**Computed design steps for an antibody against a glutaredoxin domain-containing protein**

Target, a eukaryotic glutaredoxin domain-containing protein: MSSSQAMMRVQQLISSAFVVVFSKSWCPFCDRVKHIFRTLGVSIKVVELNEEKDGSAMQTALYELTRQRTVPNVFINGQHLGGCDQVMELERKGALKKLLEPVLTA
Starting antibody Fv, heavy chain (HC) and light chain (LC) each numbered sequentially from 1: VH: EVQLVESGGGLVQPGGSLRLSCAASGFTISNSLIHWVRQAPGKGLEWVAYIKASLGLISYADSVKGRFTISADTSKNTAYLQMNSLRAEDTAVYYCARDNLFSIDSSTLTVTLGFDYWGQGTLVTVSS VL: DIQMTQSPSSLSASVGDRVTITCRASQSIKKYLAWYQQKPGKAPKLLIYSASSLQSGVPSRFSGSRSGTDFTLTISSLQPEDFATYYCQQTLKLSRTFGQGTKVEIK

The two are predicted to dock like this:
Amino acid sequence: MSSSQAMMRVQQLISSAFVVVFSKSWCPFCDRVKHIFRTLGVSIKVVELNEEKDGSAMQTALYELTRQRTVPNVFINGQHLGGCDQVMELERKGALKKLLEPVLTA
Amino acid sequence: EVQLVESGGGLVQPGGSLRLSCAASGFTISNSLIHWVRQAPGKGLEWVAYIKASLGLISYADSVKGRFTISADTSKNTAYLQMNSLRAEDTAVYYCARDNLFSIDSSTLTVTLGFDYWGQGTLVTVSS
Amino acid sequence: DIQMTQSPSSLSASVGDRVTITCRASQSIKKYLAWYQQKPGKAPKLLIYSASSLQSGVPSRFSGSRSGTDFTLTISSLQPEDFATYYCQQTLKLSRTFGQGTKVEIK
Repeated sequence: MSSSQAMMRVQQLISSAFVVVFSKSWCPFCDRVKHIFRTLGVSIKVVELNEEKDGSAMQTALYELTRQRTVPNVFINGQHLGGCDQVMELERKGALKKLLEPVLTA
Repeated sequence: EVQLVESGGGLVQPGGSLRLSCAASGFTISNSLIHWVRQAPGKGLEWVAYIKASLGLISYADSVKGRFTISADTSKNTAYLQMNSLRAEDTAVYYCARDNLFSIDSSTLTVTLGFDYWGQGTLVTVSS
Repeated sequence: DIQMTQSPSSLSASVGDRVTITCRASQSIKKYLAWYQQKPGKAPKLLIYSASSLQSGVPSRFSGSRSGTDFTLTISSLQPEDFATYYCQQTLKLSRTFGQGTKVEIK
């Protein structure tokens, strides 16, 4: 997959769901973030980069878009939220529940 | 203060082209979703396209796909809608609007899932 | 492909009346719904987001509610300045589709 095809794939995935988490299936920080959203009762779209055919190119595209090299890499409603630290900070402050309130009754 | 100003509307023949501009002030356009919404005379609102320039996110309504191109110039804080192969049914007032999803700064989270600011609109008339 | 169906298409009411406008989504959109007010010759104005959250500066006589895929905008005591067309909009998908509009006329 060309670098432009990987970029298009990443952009399509970012806009495909309310919460999108780019992840690696063996990553404990990724598991922490998934748990946080799922405990809040929020459906998430998970993209396991280590299981994608062109996951390395997709991770490079994510870096070009966000300047974040790491997983988890989290997007909410087409906006870049950040990684595990950012999610955990918002959870600690109660801000994550407030942000997701529209979806919590699902 | 946040403002959006559309320009570039006018009279054009079917098959012609126009480029609309949406100049933003009071916020950085690349950090927001910017939408184009149109309203034919006496009709309702129709979503046309969006751009999130910082992430390169772009999408179009089926009715304009392949004919319209949305873009942004972050150095001018301006979004554009290039309209090609125009048809009579494209006659409308075209609005640009800011989609203020959320802001996460310092200790304050603001969430608005809607278009909080709109321009005044620019009229496009496609007529022989 | 989320369709938003508003009813009624128009209504007439007197100052002080309770007015109810409904919007139905073609599929579940949870609470991802916004309401807009548009006066003739003006751009729309956001009233309500997330089905029931009032936008800053909007009078408290406006309220929104949800029951499944059915959404309601209520004006508890209609004022002369509320003469306008009202639109619902789904905000689940970034392609933010609108309802057809409901024109509220003051008798």

Every structure and every outcome described here was computed by a model; none has been measured in the laboratory.

1. HC glycine 56 to arginine, HC isoleucine 104 to valine, and predicted binding to the target: no clear movement either way. The parent sequence stayed as it was. In CDR-H2, HC Gly56 made a backbone hydrogen bond to target Gln11; Arg56 kept it and also rested on target Leu65. In CDR-H3, HC Ile104 had lain against target Leu90, and Val104 held nothing steadily. Nearby, HC Leu55 lost Leu65, HC Leu109 lost Ala95 and LC Lys31 lost Pro102, while LC Tyr49 gained Pro102. The gains and losses may have roughly cancelled.

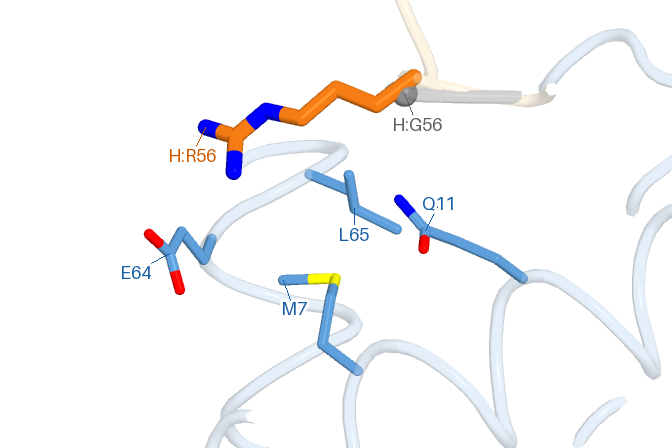
HC glycine 56 to arginine, old side chain gray and new one orange, with target Met7, Gln11, Glu64 and Leu65 in blue. Dashes in these pictures mark polar contacts in a single prediction; the text follows the consensus of the predictions, so the two can differ.

2. Upon substitution of HC phenylalanine 102 to arginine and HC leucine 113 to tyrosine, the complex was predicted to form far less readily. The parent sequence was kept. Both residues sit in CDR-H3. HC Phe102 had covered target Gln79 and Leu99, and HC Leu113 had lightly met Asn77 and Pro102. The model could not place the variant reliably, so its new contacts are unknown. A charged arginine was probably a poor match for nonpolar Leu99.

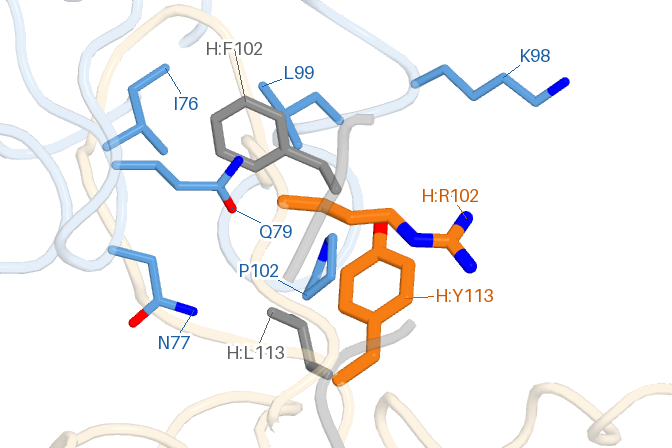
HC phenylalanine 102 to arginine and leucine 113 to tyrosine, laid onto the earlier design's pose, near target Ile76, Asn77, Gln79, Lys98, Leu99 and Pro102.

3. For the variant with HC leucine 109 to tryptophan and HC valine 111 to tyrosine, the predicted binding affinity declined sharply. The parent sequence was retained. These CDR-H3 residues had both leaned on target Leu99, and HC Leu109 also touched Ala95. The variant's placement was too uncertain to read. Two much larger aromatic rings may simply have been too bulky here.

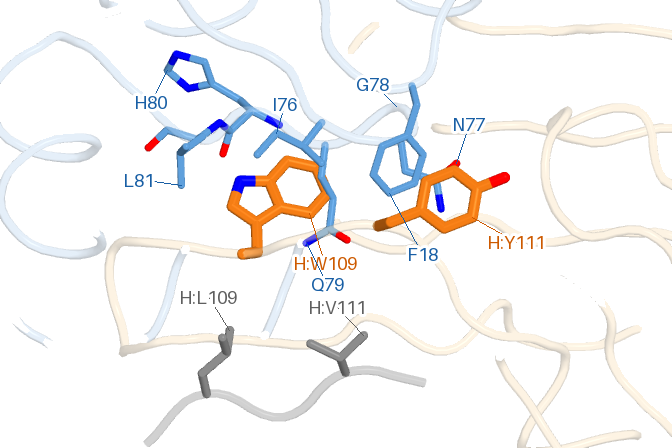
HC valine 111 to tyrosine and leucine 109 to tryptophan, laid onto the earlier design's pose, near target Phe18, Ile76, Asn77, Gly78, Gln79, His80 and Leu81.

4. The variant with HC glycine 56 to glutamine and HC leucine 101 to serine showed reduced predicted binding to the target, a plain loss. The parent sequence did not change. HC Gly56 had given its backbone hydrogen bond to target Gln11, and HC Leu101, in CDR-H3, had lain across Asn77 and Gln79. The modelled position of the new residues could not be trusted. Small, polar serine probably covered less of the target than leucine did.

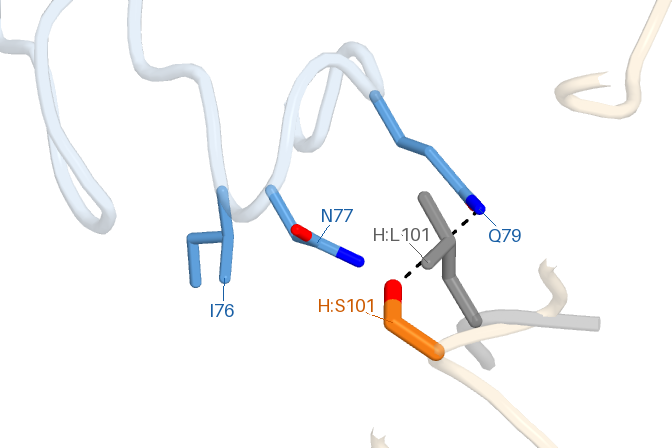
HC leucine 101 to serine, near target Ile76, Asn77 and Gln79.

5. The likely effect of HC valine 111 to leucine with LC tyrosine 32 to alanine was that binding got much stronger, according to the prediction. Both substitutions were carried forward into the parent sequence. HC Leu111 stayed against target Leu99. In CDR-L1, LC Tyr32 had touched Phe18 and Val103; Ala32 gave up both and instead shared a backbone-to-backbone hydrogen bond with Pro102. Next to it, LC Lys31 gained a similar bond with Pro102 and a salt bridge with Glu101, while LC Leu92 moved onto Phe18. The new pairing of opposite charges may have helped, but the two substitutions cannot be credited separately.

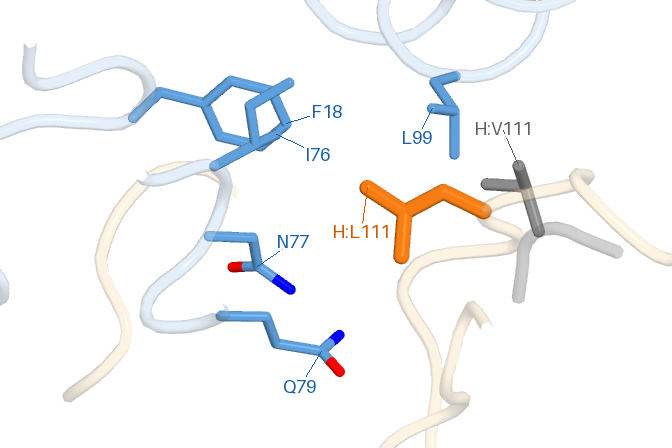
HC valine 111 to leucine, near target Phe18, Ile76, Asn77, Gln79 and Leu99.

6. HC leucine 55 to histidine, LC serine 50 to lysine, and predicted binding to the target: steeply downward. The parent sequence stood. HC Leu55, in CDR-H2, had made a backbone hydrogen bond to target Gln11 while its side chain covered Leu65 and Phe75. LC Ser50, in CDR-L2, had rested on Pro102. No dependable placement came out for the variant. Histidine's polar ring was probably less at home beside Leu65 and Phe75.

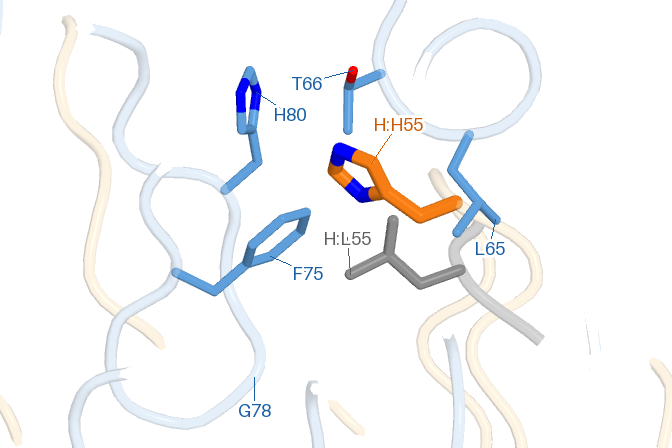
HC leucine 55 to histidine, near target Leu65, Thr66, Phe75, Gly78 and His80.

7. Upon substitution of HC leucine 55 to isoleucine and HC glycine 56 to phenylalanine, the complex was predicted to form far less readily. The parent sequence was left alone. Ile55 kept the backbone hydrogen bond to target Gln11 and the contact with Leu65, but exchanged Phe75 for Ile14. Phe56 gained a backbone hydrogen bond to Gln11, where Gly56 had only grazed it. Losing Phe75 may have contributed, though these contacts do not account for so large a drop.

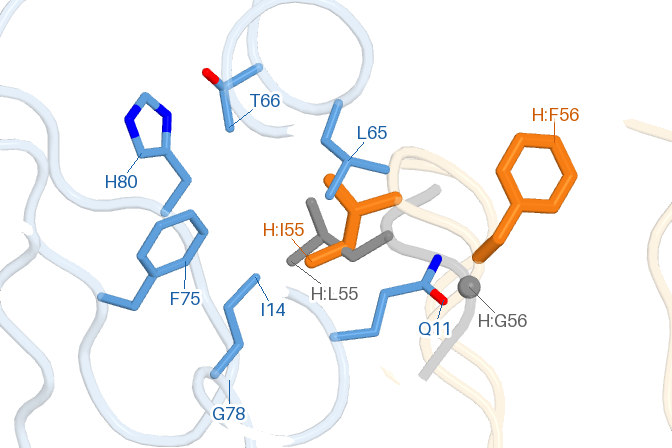
HC leucine 55 to isoleucine and glycine 56 to phenylalanine, near target Gln11, Ile14, Leu65, Thr66, Phe75, Gly78 and His80.

8. For the variant with HC lysine 52 to valine and HC glycine 56 to serine, the predicted binding affinity declined sharply. Neither substitution was kept. HC Lys52, in CDR-H2, had lightly met target Gly78 and Gln79; Val52 met only Gly78. Ser56 grazed Gln11 just as glycine had. Elsewhere, HC Asn31 gained a backbone hydrogen bond to Gln79, and LC Leu92 lost Phe18. Valine's lack of a polar group beside Gln79 may have mattered, but the contacts leave most of the loss unexplained.

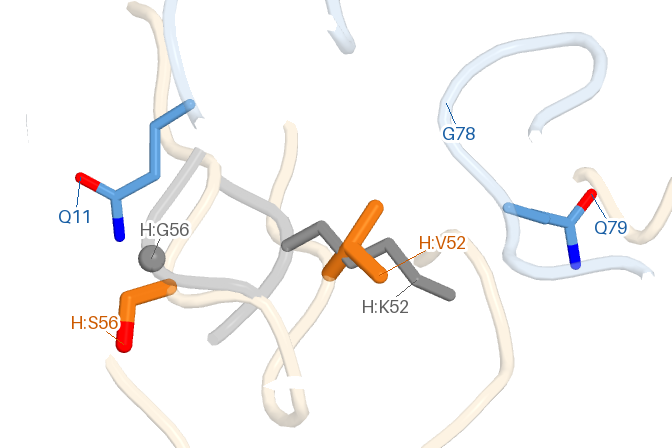
HC lysine 52 to valine and glycine 56 to serine, near target Gln11, Gly78 and Gln79.

9. The variant with HC leucine 55 to proline and LC leucine 92 to isoleucine showed much reduced predicted binding to the target. The parent sequence remained in place. Pro55 held the backbone hydrogen bond to target Gln11 and the contact with Leu65, but lost Phe75. In CDR-L3, LC Ile92 shifted from Phe18 to Val103. Proline's smaller side chain probably covered less nonpolar surface.

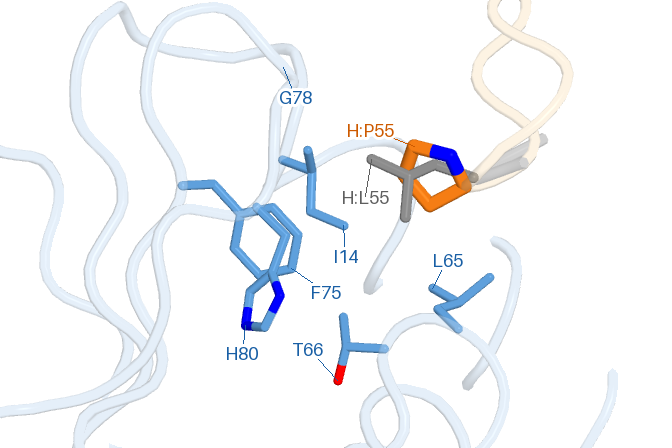
HC leucine 55 to proline, near target Ile14, Leu65, Thr66, Phe75, Gly78 and His80.

10. The likely effect of HC glycine 56 to serine with HC leucine 111 to histidine was that binding got much weaker, by the model's estimate. The parent sequence was unchanged. Ser56 still only grazed target Gln11. HC Leu111 had lain on Leu99, whereas His111 held no lasting contact. A more polar side chain was probably a poor partner for Leu99.

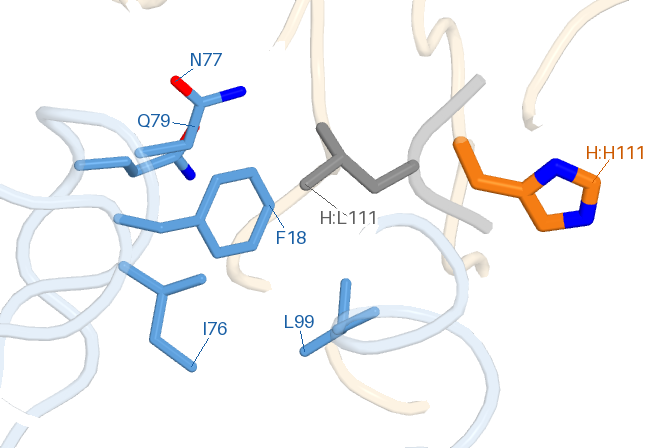
HC leucine 111 to histidine, near target Phe18, Ile76, Asn77, Gln79 and Leu99.

11. LC lysine 30 to arginine, LC leucine 94 to valine, and predicted binding to the target: steeply downward. The parent sequence was kept. In CDR-L1, LC Arg30 stayed against target Val103 and added a side-chain hydrogen bond to that residue's backbone. In CDR-L3, LC Leu94 had touched Ser15 and Asn77; the smaller Val94 reached only Asn77. That lost contact may be part of the answer, but it looks too small to be all of it.

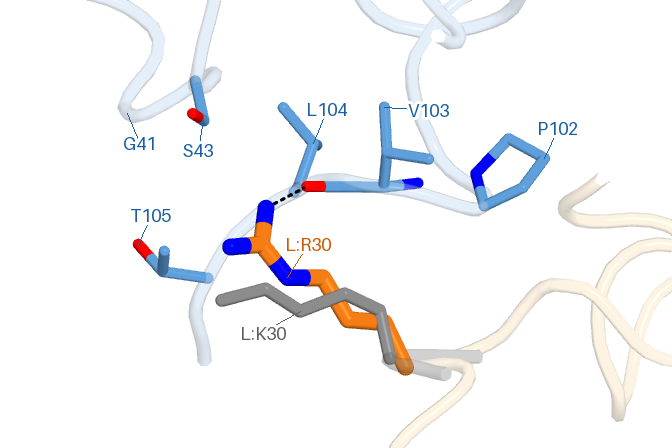
LC lysine 30 to arginine, near target Gly41, Ser43, Pro102, Val103, Leu104 and Thr105.

12. Upon substitution of HC asparagine 31 to serine and HC phenylalanine 102 to leucine, the complex was predicted to form about as readily as before. The parent sequence was retained. HC Asn31, in CDR-H1, had no steady partner, and Ser31 brushed target Gln79. Leu102 kept Gln79 and Leu99 but lost Ile76, while HC Lys52 gained a hydrogen bond to Gln79. Leucine, still nonpolar, probably remained a fair match for Leu99.

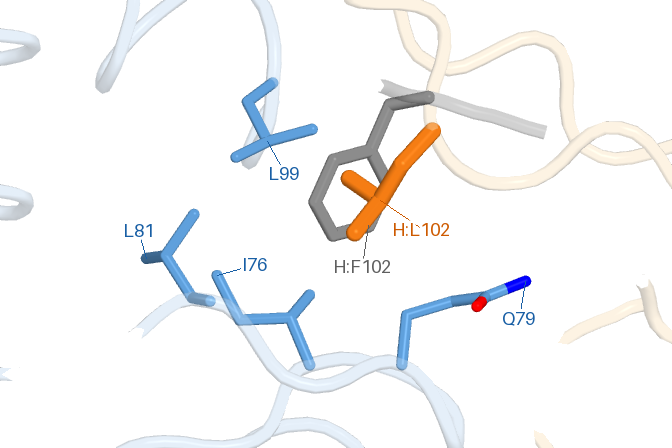
HC phenylalanine 102 to leucine, near target Ile76, Gln79, Leu81 and Leu99.

13. For the variant with HC glycine 56 to serine and LC alanine 32 to aspartate, the predicted binding affinity declined sharply. Neither substitution was adopted. LC Ala32 had shared its backbone-to-backbone hydrogen bond with target Pro102, and HC Gly56 had grazed Gln11. The variant's pose was too doubtful to interpret. Aspartate's negative charge may have been unwelcome close to target Glu101.

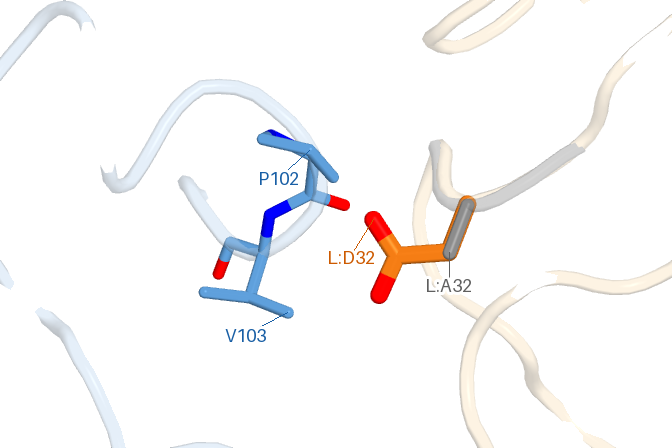
LC alanine 32 to aspartate, laid onto the earlier design's pose, near target Pro102 and Val103.

14. The variant with HC lysine 52 to glutamine and LC serine 53 to threonine showed improved predicted binding to the target, a plain gain. Both substitutions were carried into the parent sequence. Gln52 met target Gly78 and Gln79 as lightly as lysine had, and LC residue 53, in CDR-L2, had no steady contact before or after. Elsewhere, HC Phe102 gained His80, LC Arg96 gained a hydrogen bond to Asn77, and LC Leu92 lost Phe18. Those two gains may have helped; the substituted residues' own contacts do not explain the result.

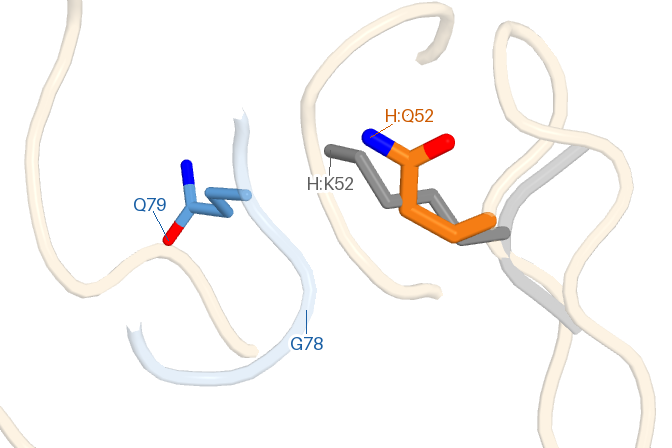
HC lysine 52 to glutamine, near target Gly78 and Gln79.

15. The likely effect of HC leucine 57 to alanine with HC leucine 113 to methionine was that binding got much weaker, again as predicted. The parent sequence held. HC Leu57, in CDR-H2, had covered target Gln11, Ile14 and Gly78, and HC Leu113 had lain on Phe18 and Pro102. The model gave no trustworthy view of the replacements. Alanine's small side chain probably left some of that surface uncovered.

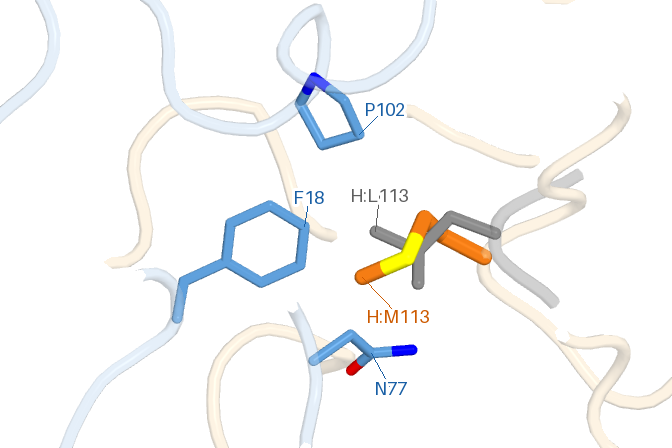
HC leucine 113 to methionine, near target Phe18, Asn77 and Pro102.

16. LC lysine 31 to arginine, LC serine 50 to asparagine, and predicted binding to the target: no clear movement either way. The parent sequence stayed. Arg31 lost the salt bridge with target Glu101, kept its backbone bond and packing with Pro102, and gained a side-chain hydrogen bond to the backbone of Leu104. Asn50 settled on Pro102, which serine had only grazed along with Glu101. HC Phe102 lost His80, and LC Ala32 lost its bond with Pro102. Gains and losses may again have balanced.

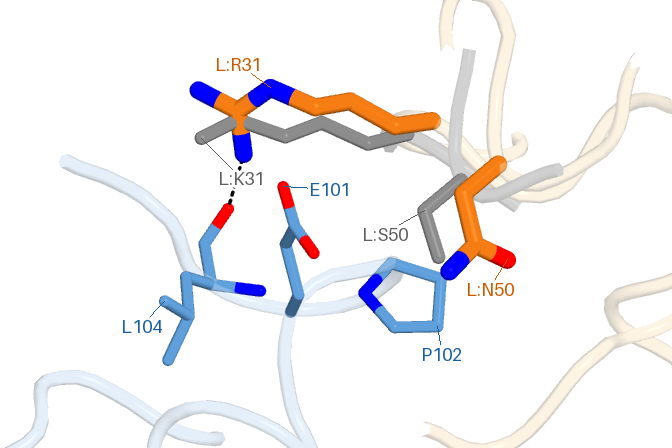
LC lysine 31 to arginine and serine 50 to asparagine, near target Glu101, Pro102 and Leu104.

The best design was therefore the one from step 14. It carries HC Gln52, HC Leu111, LC Ala32 and LC Thr53, and was predicted to bind far better than the start.

Final design: VH: EVQLVESGGGLVQPGGSLRLSCAASGFTISNSLIHWVRQAPGKGLEWVAYIQASLGLISYADSVKGRFTISADTSKNTAYLQMNSLRAEDTAVYYCARDNLFSIDSSTLTLTLGFDYWGQGTLVTVSS VL: DIQMTQSPSSLSASVGDRVTITCRASQSIKKALAWYQQKPGKAPKLLIYSASTLQSGVPSRFSGSRSGTDFTLTISSLQPEDFATYYCQQTLKLSRTFGQGTKVEIK

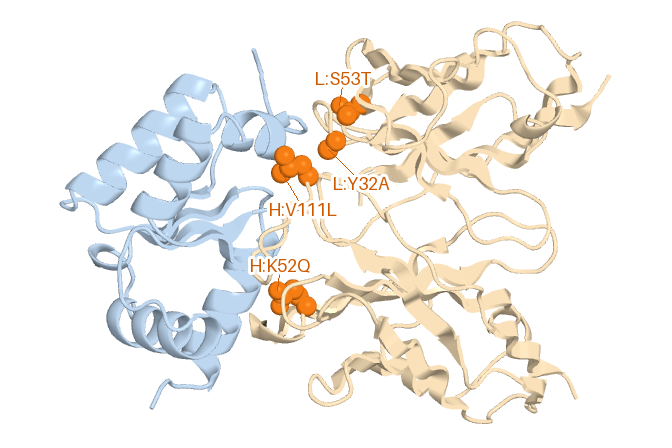
The whole final complex, target pale blue and binder pale orange, with side chains that differ from the start shown as orange spheres.

What does this target want from a binder? The predictions favor a nonpolar heavy-chain surface. At HC 55, leucine reached target Leu65 and Phe75; histidine, isoleucine and proline all fared far worse, though each came with a partner. Leucines at HC 57, 101 and 113 also look worth keeping, on thinner evidence. HC 102 accepted phenylalanine or leucine against Leu99, but arginine there belonged to a failed pair. HC 111 favored leucine over histidine or tyrosine, with the same caution about partners.

Around HC 52, polar glutamine or lysine looked safer than valine. HC Gly56 is best left alone: arginine was tolerated, but glutamine, phenylalanine and serine appeared only in losing pairs.

On the light chain, the predictions favor a positive charge at LC 31, near Glu101 and Pro102, and small alanine rather than aspartate at LC 32. LC Lys30 and Leu94 are sensible to keep, since changing them together cost a great deal, but which one mattered remains open.